The target is the Putative Se/S carrier protein-like domain-containing protein from Enterobacterales.

Target sequence, whose residues carry no prefix: MNIRYLFLFHTPLGAVLLKKALAQRQIMFRVFDAPRQLTAECGVAVSFNLPHDDCFQPFLNQDVSAVYRLDNESFPVLMWRDEQ

Starting antibody Fv, numbered sequentially along its heavy (H:) and light (L:) chains: VH: QVQLVESGGGVVRPGRSLRLSCAASGFTFSSYEMNWVRQAPGKGLEWVAYIYADGFLKYYRDSVKGRFTISRDDSKNTLYLQMNSLRTEDTAVYYCARLMRPDDPDDNSIYGMDVWGLGTTVTVSS VL: DIVMTQSPLSLSVTPGEPASISCRSSQSLLVTDDGNMFDWYLQKPGHSPQLLIYLASKRASGVPDRFSGSGSGTEYTLKISRVEAEDVGVYYCMQNLQMPDTFGQGTKLEIK

Here is the predicted structure of the unmutated complex.
Amino acid sequence: MNIRYLFLFHTPLGAVLLKKALAQRQIMFRVFDAPRQLTAECGVAVSFNLPHDDCFQPFLNQDVSAVYRLDNESFPVLMWRDEQ
Amino acid sequence: QVQLVESGGGVVRPGRSLRLSCAASGFTFSSYEMNWVRQAPGKGLEWVAYIYADGFLKYYRDSVKGRFTISRDDSKNTLYLQMNSLRTEDTAVYYCARLMRPDDPDDNSIYGMDVWGLGTTVTVSS
Amino acid sequence: DIVMTQSPLSLSVTPGEPASISCRSSQSLLVTDDGNMFDWYLQKPGHSPQLLIYLASKRASGVPDRFSGSGSGTEYTLKISRVEAEDVGVYYCMQNLQMPDTFGQGTKLEIK
């Protein structure tokens, strides 16, 4: 069972670093405009799936601003936010 | 028998509105991401809008942002495209399409559009 | 936006002969070692588009094995080993790596 994540960033560098980390793990991704309902910062978001047993935390980097879990039946769930 | 059927097309003057519907059957509509794709007469395919399964995450091609709204009603198994301020360049056959989902629950791949509707024709002319 | 460029734009083939269609993307679509965010679609005359090949090389359900996709990065090829009359139509490549999704211009396949 896969879980869809949406990563948001302070700067485009965060997206570049995430794409590299995903590629190293053989994880496919899509690049979107960041939803304005969720951020006023970097205009790029990256979305990808992880198996249910896998954690998103290894994909965090200094420029990730927030992580949302996308649900089929509810609004995006905030999973993590950079406190700085 | 998985099926998508569009309706709501017609002939209208520039500046008017139309709402397209896409009725889904034969699959669990609420689990699928959906697209609208259009094709102007004699031209190629052009992506228009995207909606995630939750109905929250939506995206539009630049030329329709602010004029078109994609939405879904999972209780009616129906996808919608509200088209306001129509222009002559919006003249096209409009298709709805679902994004394919993997059969294997461990497959984390992202897929293309495996089922397309029959299309509905929108003509915008003075 | 990622630009998808097809060649040829038109192709006329004798039945039973092979055909080949190329597509070039303005950016690499390879996101993993073997994962290319790239599809081929066929639109037969008077019909809706149908998925032929996804992930550059995988045949969609019901697609005959005479169709094959190959390529990686910025260059992709669709091959038909023996063209049949039912293969007539317009073939489109598409990328779904970066929004907006974009299609090639189409390649019209006709029978001589």
């Amino acid at each position: 069972m896969n879980i869809r994540y949406l990563f948001l960033f302070h700067t485009p560098l965060g997206a570049v670093l995430l794409k590299k980390a995903l590629a190293q793990r053989q994880i496919m991704f899509r690049v979107f405009d960041a939803p304005r309902q969720l951020t006023a910062e970097c205009g790029v978001a990256v979305s990808f799936n992880l198996p249910h047993d896998d954690c998103f935390q290894p994909f965090l980097n200094q420029d990730v601003s927030a992580v949302y879990r996308l649900d089929n039946e509810s609004f995006p769930v905030l999973m993590w936010r950079d406190e700085q | 028998q998985v099926q998508l059927v569009e309706s709501g097309g017609g002939v209208v003057r520039p500046g008017r509105s139309l709402r397209l519907s896409c009725a889904a059957s034969g699959f669990t509509f609420s689990s699928y991401e959906m697209n609208w794709v259009r094709q102007a007469p004699g031209k190629g395919l052009e992506w228009v809008a995207y909606i995630y399964a939750d109905g929250f995450l939506k995206y539009y091609r630049d030329s329709v942002k602010g004029r078109f709204t994609i939405s879904r009603d999972d209780s009616k198994n129906t996808l919608y495209l509200q088209m306001n301020s129509l222009r002559t360049e919006d003249t096209a056959v409009y298709y709805c399409a679902r994004l394919m989902r993997p059969d294997d629950p461990d497959d984390n791949s992202i897929y293309g559009m495996d089922v397309w509707g029959l299309g509905t024709t929108v003509t915008v002319s003075s | 936006d990622i630009v998808m460029t097809q060649s040829p734009l038109s192709l006329s083939v004798t039945p039973g002969e092979p055909a080949s269609i190329s597509c070039r993307s303005s950016q690499s679509l390879l996101v993993t070692d073997d994962g290319n965010m790239f599809d081929w679609y066929l639109q037969k005359p008077g019909h809706s588009p149908q998925l032929l090949i996804y992930l550059a090389s995988k045949r969609a359900s019901g697609v005959p094995d005479r169709f094959s996709g190959s390529g990686s990065g910025t260059e992709y090829t669709l091959k038909i080993s023996r063209v049949e009359a039912e293969d007539v139509g317009v073939y489109y490549c598409m990328q779904n790596l970066q929004m907006p999704d974009t299609f090639g211009q189409g390649t019209k396949l006709e029978i001589k």

Every structure and binding outcome here is computed, not measured.

The first variant is H:Y50V + H:N108S + H:I110Y + L:L97K. In the starting design, our initial reference, H:Y50 rests on target F32, H:N108 on N49, and H:I110 on F29 and R30. L:L97 touches F29 and pairs its backbone with V31. This variant is predicted to grip far less firmly. H:Y110 adds a hydrogen bond to S47 and H:S108 keeps N49, but H:V50 loses F32 and L:K97 loses the backbone pairing. Those losses may outweigh the gains, though no single substitution can be blamed.

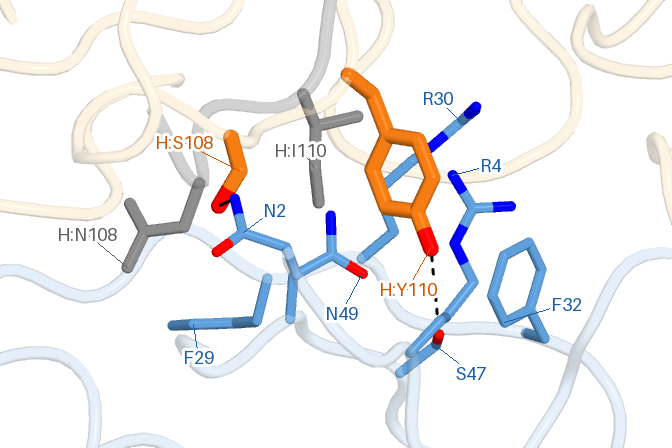
H:I110Y and H:N108S near F29, R30, S47 and N49, with old side chains gray, new ones orange and target residues blue. In every panel, a dashed line is a polar contact in that particular model; a bond that most other predictions lack is treated as absent in the text.

H:S31D replaces a serine that only grazes N72. The predicted change in binding is essentially none. The aspartate is just as peripheral, so its charge probably has little to act on.

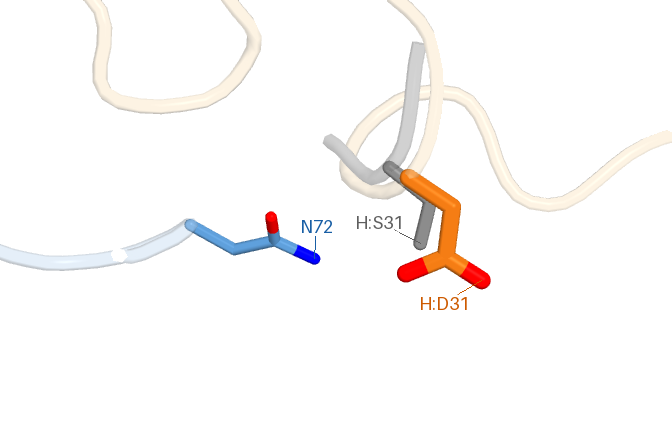
H:S31D beside target N72.

Next comes H:L57K + H:D106R + L:M37W + L:N96S. H:L57 lies against P35 and L70, H:D106 brushes N2, L:M37 contacts M28 and R30, and L:N96 has a backbone hydrogen bond to R30. The modelled interface becomes far weaker. The antibody cannot be placed reliably, so contacts offer no explanation.

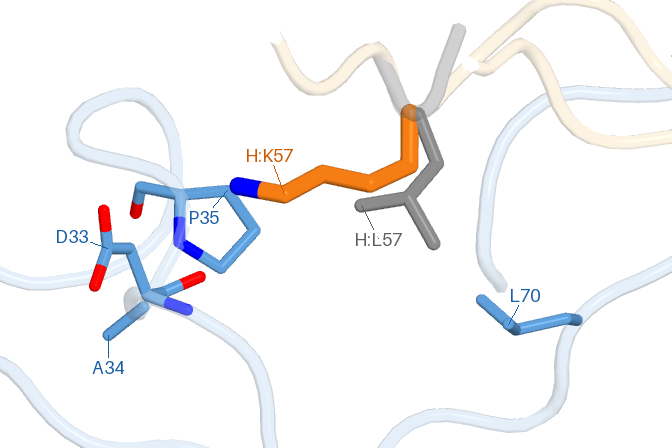
H:L57K, overlaid on the reference pose, near target P35 and L70.

H:A53P alters a CDR-H2 alanine that sits against N72. The predicted outcome is an improvement, and this becomes the reference. Proline keeps that contact, while H:N108 eases away from N49. No new contact explains the gain, but proline restricts the backbone and may steady the loop in a useful shape.

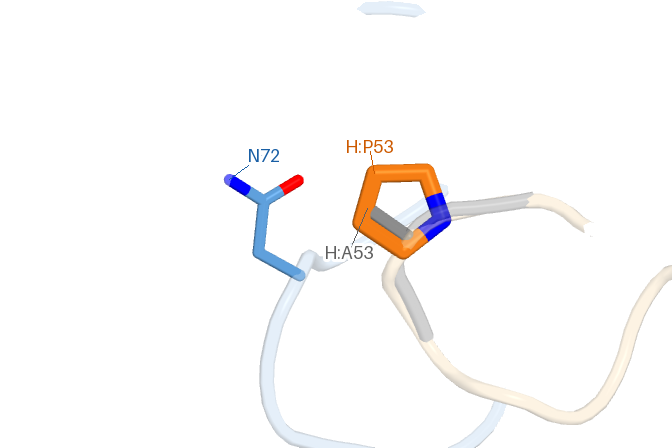
H:A53P beside target N72.

In CDR-H3, H:N108T replaces an asparagine that now only skims N2, I27 and N49. The resulting binder is expected to hold more firmly, and it takes over as the reference. Threonine nestles against N49, L50 and P51 and makes a backbone hydrogen bond to N49, while neighboring H:S109 reaches M28. Its short, branched side chain seems to fit the end of this target strand.

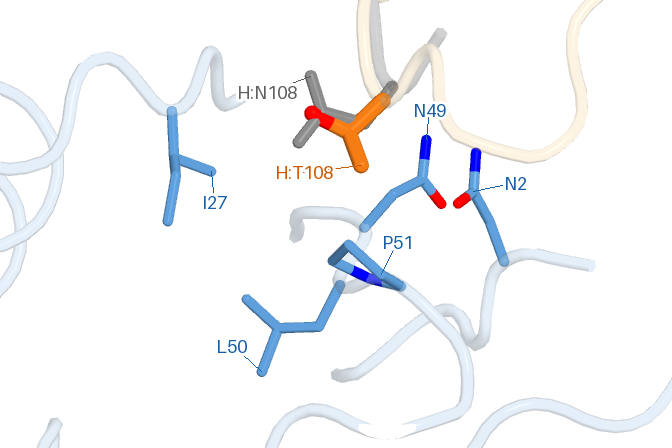
H:N108T with target N49, L50 and P51.

H:R101Q removes a CDR-H3 charge that has no lasting target contact. Computed binding stays about level. Glutamine finds no partner either, which likely explains the indifference.

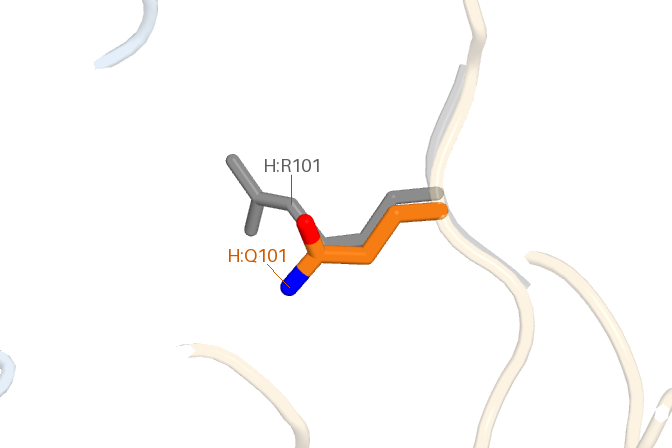
H:R101Q, with no target residue close enough to draw.

H:Y59L + L:M37F + L:L97F + L:Q98I changes both chains. H:Y59 lies on F32 and D33 and hydrogen-bonds to the D33 backbone. L:M37 touches M28, L:L97 engages F29 and the V31 backbone, and L:Q98 leans on V31. The interface is predicted to become much weaker. No trustworthy pose emerges, so crowding by the new rings and loss of the tyrosine hydroxyl are only possible causes.

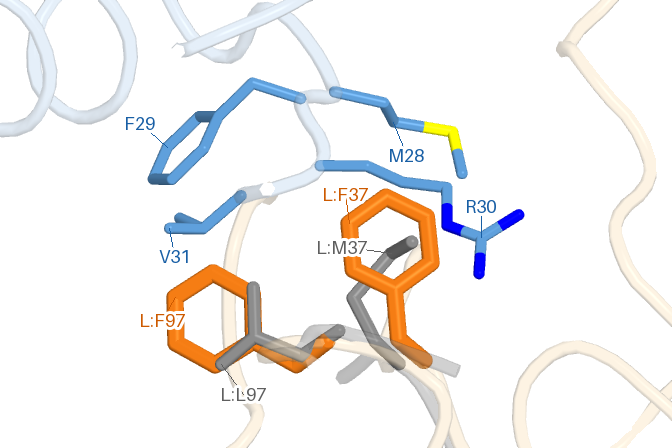
L:L97F and L:M37F near target M28, F29, R30 and V31.

Another combination is H:D54N + H:F56I + H:L99V + L:N96H. H:D54 sits loosely by the target loop around N72, and H:F56 spreads over P35, Q37, L38, F75 and P76. H:L99 grazes R30, to which L:N96 makes a backbone hydrogen bond. Predicted binding improves, and all four substitutions join the reference.

H:N54 now pairs backbone to backbone with N72. H:I56 keeps F75 and P76 and adds a backbone hydrogen bond to Q37. H:V99 has no steady contact, L:H96 preserves the R30 bond, and H:S109 leaves M28. Better seating of CDR-H2 is a plausible reason, but the credit belongs to the group.

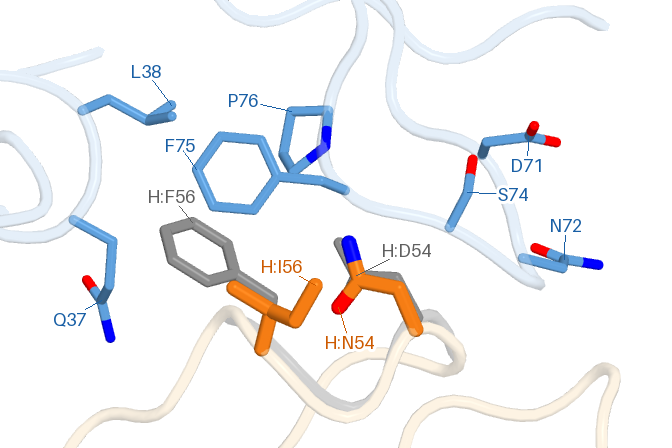
H:F56I and H:D54N near target Q37, N72, F75 and P76.

H:Y50T removes the aromatic ring resting on F32. The modelled grip is far looser than the reference's. Threonine makes no lasting contact, and H:Y59 lets go of target D33, although H:E33 gains a salt bridge to R30. Valine also lost F32 here, suggesting that small side chains cannot span the gap tyrosine fills.

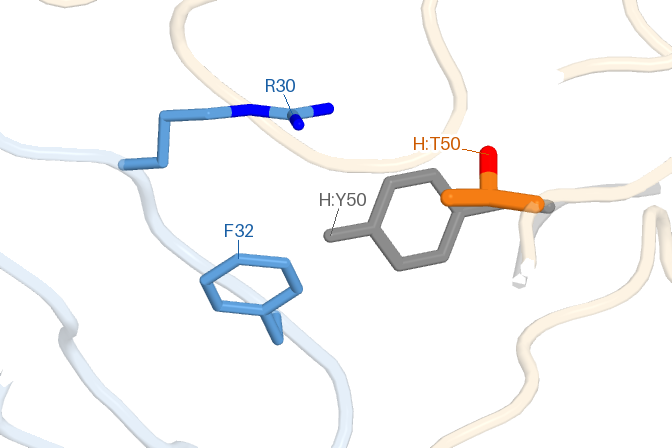
H:Y50T near target R30 and F32.

H:I110M swaps the isoleucine on F29 and R30 for a longer, flexible side chain. The predicted effect on binding is negligible. Methionine keeps both partners and also reaches R4, M28 and S47, so touching more residues does not necessarily help.

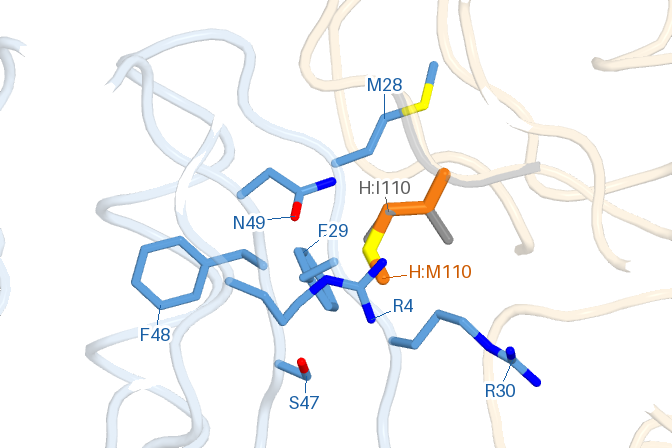
H:I110M among target R4, M28, F29, R30 and S47.

L:D33L changes a CDR-L1 aspartate that lies against Q26 and hydrogen-bonds to it through both side chain and backbone. The computed interface is neither noticeably stronger nor weaker. Only the backbone bond survives, suggesting that the side-chain bond adds little, perhaps because water competes for it.

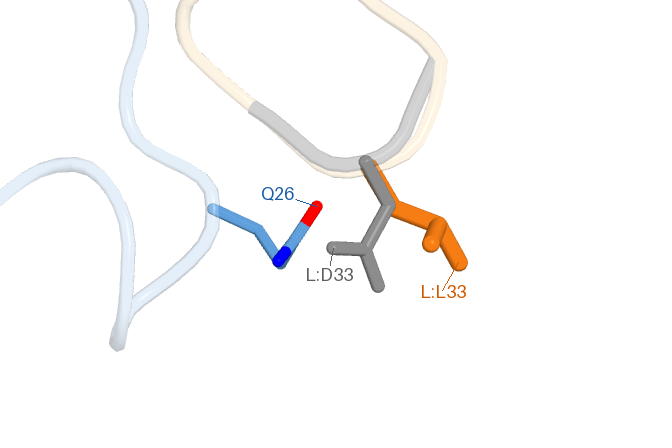
L:D33L beside target Q26.

H:Y59N + H:T108L + L:T32Y + L:D101Y alters four loops. H:Y59 holds F32 and D33, H:T108 contacts N49 through P51, L:T32 covers Q26 through M28, and L:D101 forms a salt bridge with R30. The predicted outcome is a steep decline. H:N59 bonds to the V31 backbone instead, H:L108 shifts to N2, L:Y32 retains only Q26, and L:Y101 offers R30 just a hydrogen bond. Lost packing and charge pairing could both contribute, despite new bonds elsewhere.

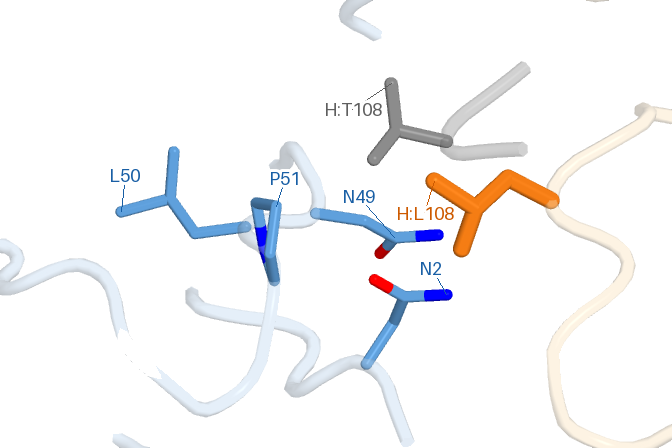
H:T108L near target N2, N49, L50 and P51.

H:E33D shortens the CDR-H1 acid that pairs with R4. This binder is expected to hold about as firmly as the reference. The salt bridge persists, so either length of acid appears to serve.

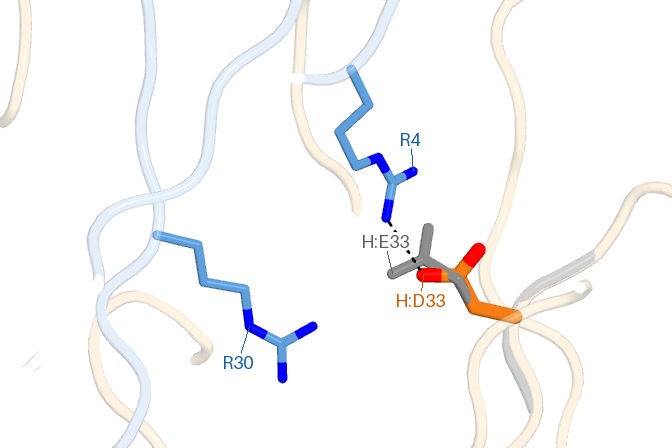
H:E33D near target R4 and R30.

L:D101G removes the CDR-L3 side chain that pairs with R30. Predicted binding decreases. Glycine has no steady contact, and although R30 picks up H:E33 and the H:Y111 backbone, these apparently cannot replace the original salt bridge. Glycine may also loosen the loop.

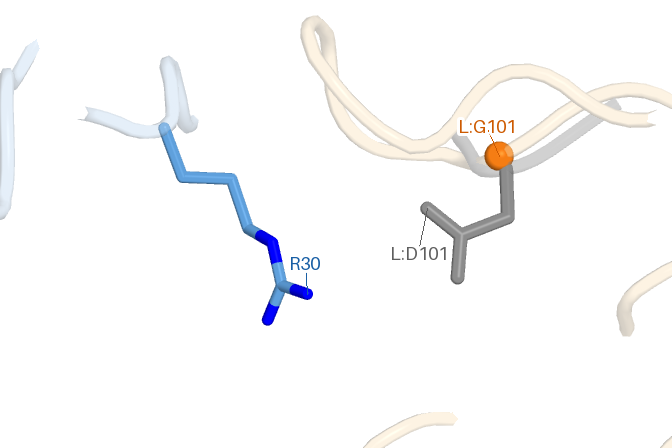
L:D101G beside target R30.

L:L55I reshapes the CDR-L2 side chain lying against M28. The modelled interface keeps about the same strength. Isoleucine still meets M28, and L:M37 gains contact with R30. Either hydrophobic shape seems adequate.

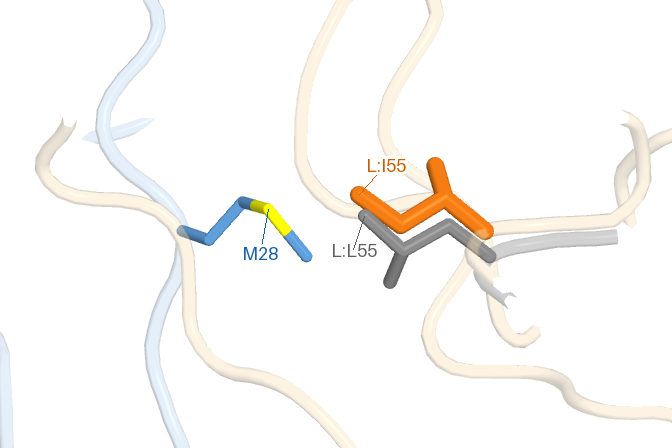
L:L55I beside target M28.

The best design overall carries H:A53P + H:D54N + H:F56I + H:L99V + H:N108T + L:N96H. It is predicted to bind far better than the start, with a confidently modelled interface.

Its sequence: VH: QVQLVESGGGVVRPGRSLRLSCAASGFTFSSYEMNWVRQAPGKGLEWVAYIYPNGILKYYRDSVKGRFTISRDDSKNTLYLQMNSLRTEDTAVYYCARVMRPDDPDDTSIYGMDVWGLGTTVTVSS VL: DIVMTQSPLSLSVTPGEPASISCRSSQSLLVTDDGNMFDWYLQKPGHSPQLLIYLASKRASGVPDRFSGSGSGTEYTLKISRVEAEDVGVYYCMQHLQMPDTFGQGTKLEIK

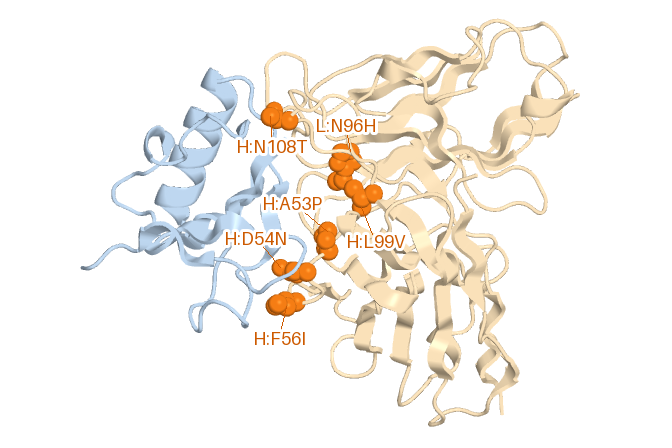
The final complex, with the target pale blue, the binder pale orange and side chains that differ from the start as orange spheres.

The predictions favor a binder that preserves its hold on the target stretch from F29 to D33. The clearest preferences are a large ring like tyrosine at H:50, against F32, and an acid at L:101, facing R30. H:Y59 and the backbone pairing of L:L97 and L:M99 with V31 also look worth keeping, though none was tested alone. Target R4 accepts either acid at H:33.

Around that core, the predictions favor proline at H:53 and threonine at H:108. H:N54 and H:I56 add backbone bonds to the target's loops, but their support comes only from a combination. Similar hydrophobic residues are tolerated at H:110 and L:55, while the charge changes at H:31, H:101 and L:33 offer no predicted gain. Avoid shrinking H:Y50 or stripping the acid from L:101, and be wary of replacing several well-seated residues at once.